Mutations in an antibody Fv against a dioxygenase beta subunit

The target was aromatic-ring-hydroxylating dioxygenase subunit beta from Sulfolobaceae: MNIQELFYHIYNFEITEAELLDAEDYNRWLMLLDDDYEYYIIEGETRQGKKLDFSNRKLLFYADKSKWKLFIDRLLSSYGWSYQYAQTKTRRIVGNIRILERKENNVVYVTSNILVLRFNAEDIKEYPTLISGKREDTLRIYGDNEVKIVKRIVYLDSTSYPSYNLYFPL

The starting Fv, numbered sequentially along each chain, was: VH: QVQLVQSGAEVKKPGASVKVSCKASGKIFIAYPIHWVRQAPGQGLEWMGYINPYIGETKYNEKFKGKATMTSDTSASTAYMELSSLRSDDTAVYYCARDVLPAGFFILWGQGTTVTVSS VL: DIVMTQSPSTLSASVGDRVTITCKASQSVYTLLAWYQQKPGKAPKLLISDASSLQSGVPSRFSGSGSGTEFTLTISSLQPDDFATYFCQQTYDFPLTFGQGTKLEIK

Predicted complex (target, then binder):
Amino acid sequence: MNIQELFYHIYNFEITEAELLDAEDYNRWLMLLDDDYEYYIIEGETRQGKKLDFSNRKLLFYADKSKWKLFIDRLLSSYGWSYQYAQTKTRRIVGNIRILERKENNVVYVTSNILVLRFNAEDIKEYPTLISGKREDTLRIYGDNEVKIVKRIVYLDSTSYPSYNLYFPL
Amino acid sequence: QVQLVQSGAEVKKPGASVKVSCKASGKIFIAYPIHWVRQAPGQGLEWMGYINPYIGETKYNEKFKGKATMTSDTSASTAYMELSSLRSDDTAVYYCARDVLPAGFFILWGQGTTVTVSS
Amino acid sequence: DIVMTQSPSTLSASVGDRVTITCKASQSVYTLLAWYQQKPGKAPKLLISDASSLQSGVPSRFSGSGSGTEFTLTISSLQPDDFATYFCQQTYDFPLTFGQGTKLEIK
């Protein structure tokens, strides 16, 4: 696969993932995750201007595939039914998609920006909540051009969001 | 801002019943399950159950089945918990709490309602 | 029912101390564990969800760790406002259950 074909394939994967999540098709979304999937939300850069020590970055949320499955199963159960009805609607805009490195074993390192417009029925606001950040993805490409997410690290631009805003995939 | 405001303290005699209310502010009351948690004097926290006001579903801790009845009134944005056949060991503070995700982490709590059962 | 056991039941410490409270589950609860702070006459306040996720507005001196059956709450430098009772709570399975509490007292 040449670099242009690879980019189109990765681009379509990233867009498909966003569409599945906005459509709340969580079972199809889970199928995009590698069995060893790891997901991190990390506090963004400080305003100090000095080079950051990663040991000082605050982990805001962690999940593996099993943890996402547990949350999704509860969300789709009768316990979580009102959450789905309660109009938490999202629109994901994925941009600035760049392949940084093509690694051995069909692994590709990809960066992107994510902007999520989230509408919550309890927020009577003129505008949705905006969640923005940078994503660093490790993707694996299989022989039939199937793509799985092995790892996603999200660097959030703000840490002032209520923690419950982090309990859904970015 | 969503808040949970509970009804005031109650003093009851054994054998009576009491109905505690939990009023939620916000546009859509039915969006989230309402949980009830009790705390006996000098003791820890005990989960009693929840009501999902959208579908009317309830789930009770087995310990409180037959003791507690959870209901809701969506037009009043209010959840209720009724305790029947009160005994002195039902003396406690009763909290409502809201799970804003299907994860059971209670970000929002009512201020608590003290129920005292004495002869 | 999943039994949550906290230790110690009471902890005496001074301002500036590092303190650790342990919570043990009778079976794996994965990472579905919360920590609450409760002051006298007040409702509990959620500090940490999902074993390690610090709630908005909670000071960074609080941290949580663990998975499966054993969890810790750590306060890296104790402040006067931190003297309270702390509860863990699992949300892996119903009925939801709390630890018996740890009272943190000034020494």

All structures and binding effects here were predicted by computation, not measured in a laboratory.

The first mutant put aspartate in place of heavy Asn52 and isoleucine in place of heavy Glu57, and its predicted affinity was far lower than the starting design's. Heavy Asn52 had hydrogen-bonded to the backbone of target Ser78, and heavy Glu57 had bonded to the same serine. The mutant could not be placed reliably on the target, so the loss of those bonds was only a plausible cause, and neither mutation could be blamed alone.

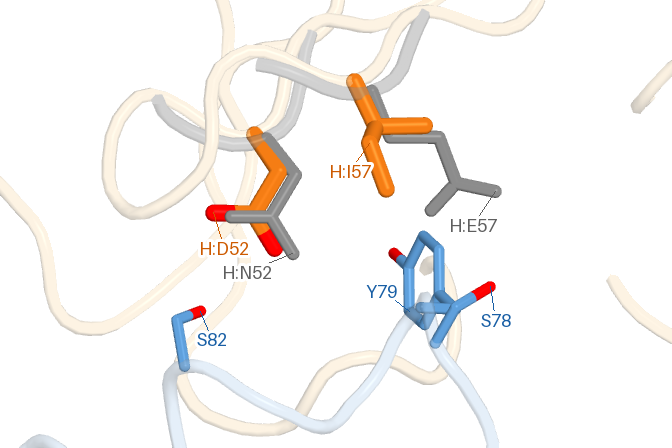
Heavy Asn52 to aspartate and Glu57 to isoleucine, overlaid on the earlier pose, with old side chains gray, new ones orange, and target Ser78, Tyr79 and Ser82 blue. Each close-up shows one of several predicted models, with close polar atoms joined by dashes; a bond that most other predictions lack is treated as absent in the text.

Isoleucine in place of light Ser53, in CDR-L2, was predicted to strengthen binding over the start. The serine had hydrogen-bonded to the backbone of target Leu60, whereas isoleucine lay against target Leu59 and Leu60. A nonpolar side chain probably suited these leucines better. Elsewhere, light Asp50 gained a hydrogen bond to target Tyr167, and heavy Pro102 lost contact with target Leu75. This mutant became the current lead.

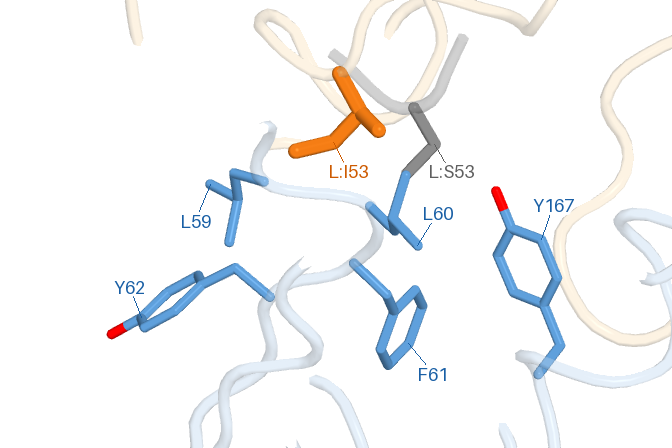
Light Ser53 to isoleucine, with target Leu59, Leu60 and Tyr167.

With glutamate in place of light Ser56, predicted affinity was about the same. The serine had made no lasting contact, and glutamate only grazed target Ser160, Tyr161 and Pro162, none of which offered an opposite charge. The serine stayed.

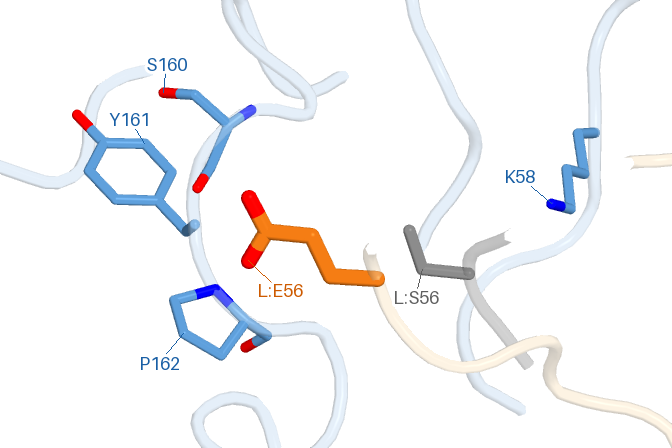
Light Ser56 to glutamate, with target Lys58, Ser160, Tyr161 and Pro162.

Lysine in place of heavy Asp99, in CDR-H3, scored far below the current lead. The aspartate had hydrogen-bonded to target Tyr79. Lysine is longer, oppositely charged and unable to accept a hydrogen bond from a tyrosine hydroxyl, which may have explained the drop, although no dependable model of this complex emerged.

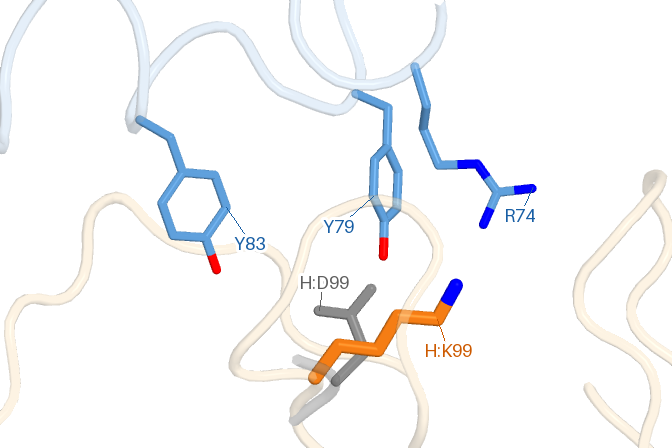
Heavy Asp99 to lysine, overlaid on the earlier pose, with target Arg74, Tyr79 and Tyr83.

Leucine in place of heavy Gly104 gave a higher predicted affinity. Glycine had scarcely reached target Arg74 and Tyr79, while leucine rested against both, presumably filling space beside the arginine's stem and the tyrosine's ring. That appeared to outweigh the losses, which included hydrogen bonds from the heavy Ala103 backbone to target Arg74 and from light Asp50 to target Tyr167. The leucine was carried forward.

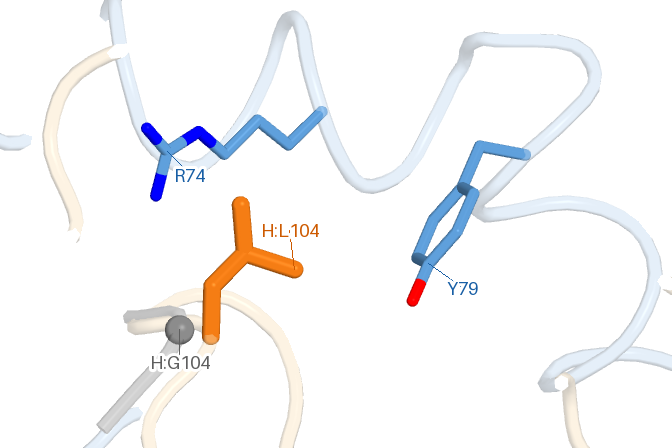
Heavy Gly104 to leucine, with target Arg74 and Tyr79.

A mutant with leucine in place of heavy Tyr54, in CDR-H2, scored level with the current lead. The tyrosine had touched target Trp81, Ser82 and Tyr85, and leucine held on to Ser82 and Tyr85. A smaller hydrophobic side chain seemed adequate, but it was not adopted.

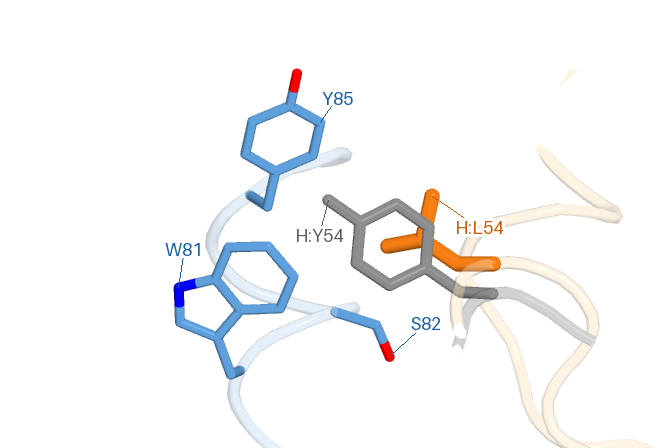
Heavy Tyr54 to leucine, with target Trp81, Ser82 and Tyr85.

Next came tyrosine in place of heavy Pro102 with aspartate in place of light Thr31, a pair predicted to strengthen binding. The proline had contacted target Phe71 and Tyr167. Tyrosine spread across target Phe71, Arg74, Leu75, Tyr79 and Tyr83, kept the backbone hydrogen bond to Arg74, and bonded to the backbone of Tyr167. At light position 31, a hydrogen bond to target Lys67 became a salt bridge, placing a full negative charge beside the lysine. Either change could have accounted for the gain, and both entered the current lead.

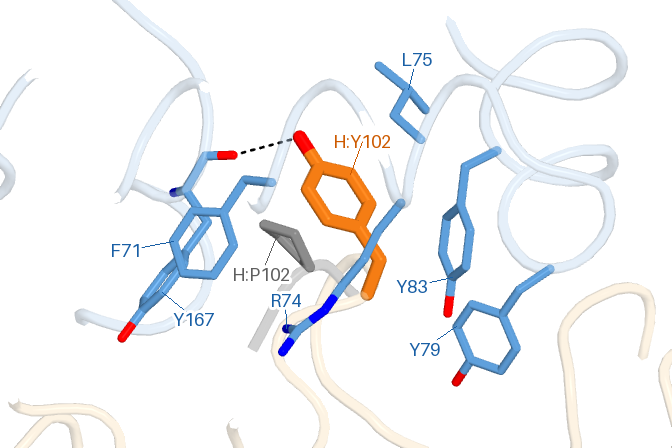
Heavy Pro102 to tyrosine, with target Phe71, Arg74, Leu75, Tyr79, Tyr83 and Tyr167.

Phenylalanine in place of heavy Tyr32, combined with serine in place of light Asp31, lowered predicted affinity. The new ring stayed against target Tyr83 and also reached target Ala86 and Glu122, but serine gave up the salt bridge and only brushed target Lys67. The missing charge pair looked the likelier cause, though this mutant alone could not establish that. Neither mutation was kept.

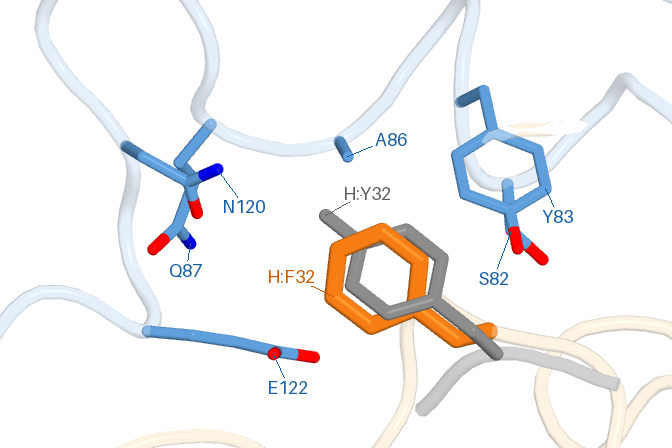
Heavy Tyr32 to phenylalanine, with target Tyr83, Ala86 and Glu122.

Glycine in place of light Asp31, on its own, was predicted to weaken binding. The salt bridge to target Lys67 disappeared with nothing to replace it. Farther off, heavy Asn52 lost a hydrogen bond to target Ser82, and heavy Tyr102 lost contact with target Tyr83. This single mutation supported keeping the aspartate, most likely for its charge.

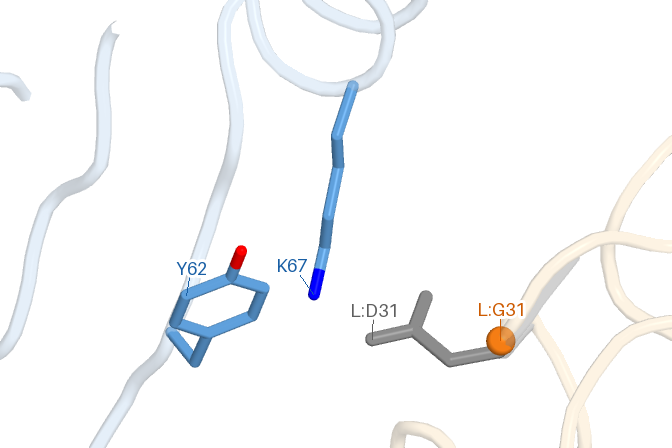
Light Asp31 to glycine, with target Tyr62 and Lys67.

Threonine in place of heavy Ile28 left predicted affinity essentially unchanged. Isoleucine had leaned on target Asp123, while threonine made only glancing contact with target Asn120. A hydrocarbon against an acidic loop residue had probably contributed little, and the current lead stood.

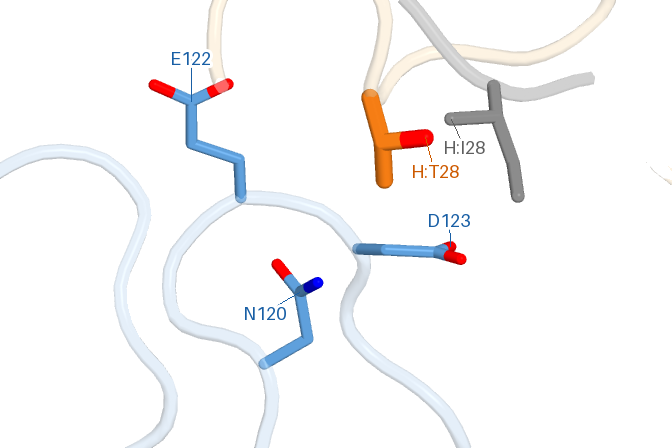
Heavy Ile28 to threonine, with target Asn120, Glu122 and Asp123.

Tried alone, phenylalanine in place of heavy Tyr32 scored about the same as the current lead and was not retained. Either ring sat against target Tyr83, so the hydroxyl appeared dispensable. This pointed to light Ser31 as the costly half of the earlier pair.

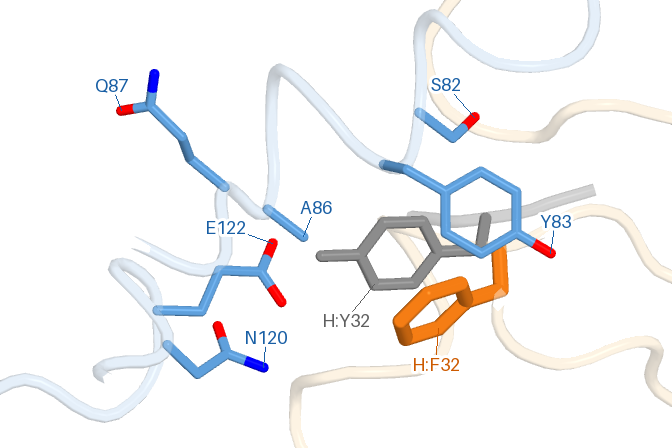
Heavy Tyr32 to phenylalanine, with target Ser82, Tyr83 and Gln87.

Phenylalanine in place of heavy Tyr54, with proline back in place of heavy Tyr102, scored above the current lead. In that lead, heavy Tyr54 had touched only target Trp81, whereas phenylalanine covered Trp81, Ser82 and Tyr85, a largely aromatic patch suited to a nonpolar ring. Proline gave up target Tyr79, Tyr83 and the hydrogen bond to Tyr167, but still fitted against Phe71, Arg74, Leu75 and Tyr167, while heavy Leu101 regained contact with target Tyr79. Both mutations were kept, and the credit could not be divided. The result did suggest that the large ring at heavy position 102 had been unnecessary.

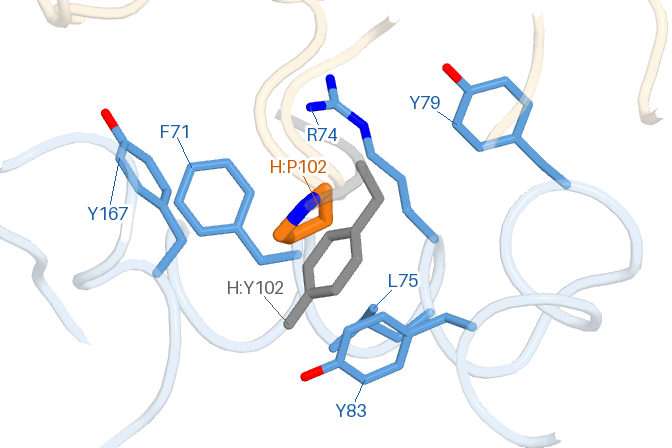
Heavy Tyr102 to proline, with target Phe71, Arg74, Leu75 and Tyr167.

Arginine in place of heavy Ala31 and isoleucine in place of heavy Asn52 together made no clear difference to predicted affinity. Arginine preserved the backbone hydrogen bond to target Ser82, which needs no particular side chain, and added packing there. Isoleucine traded the bond to the backbone of target Ser78 for contact with target Tyr79. The asparagine therefore seemed replaceable, although the mutations might have offset each other. Neither was carried forward.

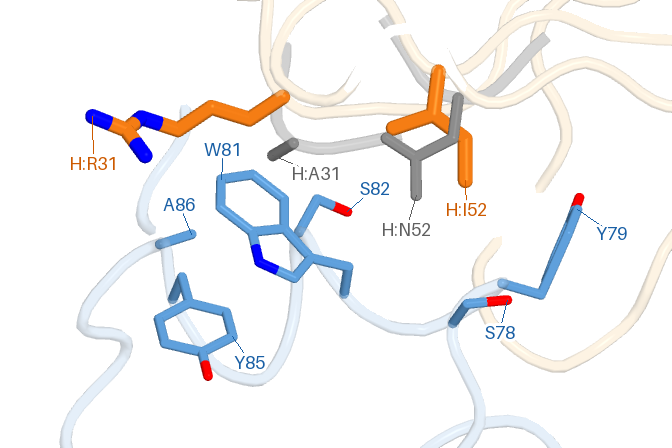
Heavy Ala31 to arginine and Asn52 to isoleucine, with target Ser78, Tyr79 and Ser82.

Tyrosine in place of heavy Lys27 plus leucine in place of heavy Phe54 scored on a par with the current lead. The lysine had only skimmed target Asp123, and tyrosine found no stable partner. Leucine again kept target Ser82 and Tyr85 while losing Trp81. New hydrogen bonds from the heavy Ala31 backbone to target Tyr83 and from heavy Asn52 to target Ser82 may have compensated. The pair was set aside.

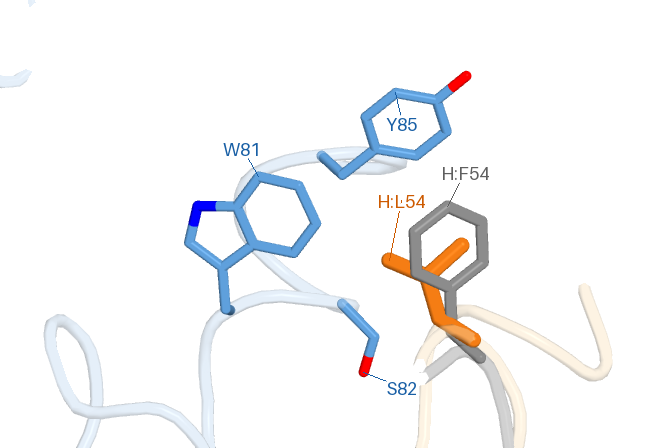
Heavy Phe54 to leucine, with target Trp81, Ser82 and Tyr85.

The best design overall scored far above the start and differed from it by heavy Phe54, heavy Leu104, light Asp31 and light Ile53. Its modelled interface was well defined, and its sequence was: VH: QVQLVQSGAEVKKPGASVKVSCKASGKIFIAYPIHWVRQAPGQGLEWMGYINPFIGETKYNEKFKGKATMTSDTSASTAYMELSSLRSDDTAVYYCARDVLPALFFILWGQGTTVTVSS VL: DIVMTQSPSTLSASVGDRVTITCKASQSVYDLLAWYQQKPGKAPKLLISDASILQSGVPSRFSGSGSGTEFTLTISSLQPDDFATYFCQQTYDFPLTFGQGTKLEIK

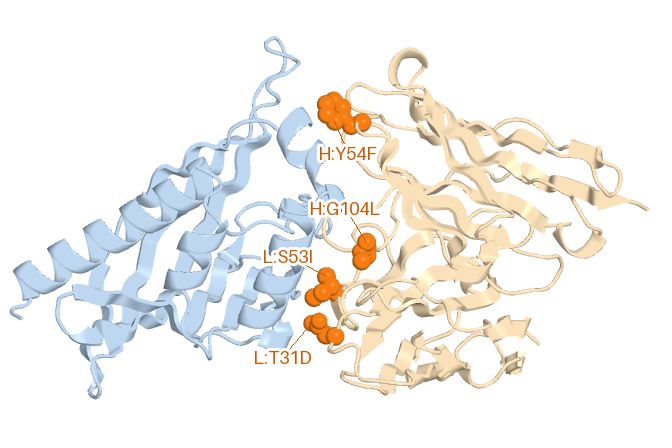
The final complex, with the target pale blue, the binder pale orange and side chains that differ from the start as orange spheres.

The predictions favored a binder that covered the target's helical surface around Phe71, Arg74 and Tyr79 with a largely hydrophobic CDR-H3, including leucine at heavy position 104, with proline sufficient at 102. They also favored a hydrogen-bond acceptor at heavy 99 for target Tyr79, a negative charge at light 31 for target Lys67, and a nonpolar side chain at light 53 for target Leu59 and Leu60. Heavy 54 accommodated either a ring or leucine beside target Ser82 and Tyr85, while the changes tried at heavy 27, 28 and 32 and light 56 mattered little. The things to avoid were lysine at heavy 99, small uncharged residues at light 31, and the combination of heavy Asp52 and Ile57 beside target Ser78.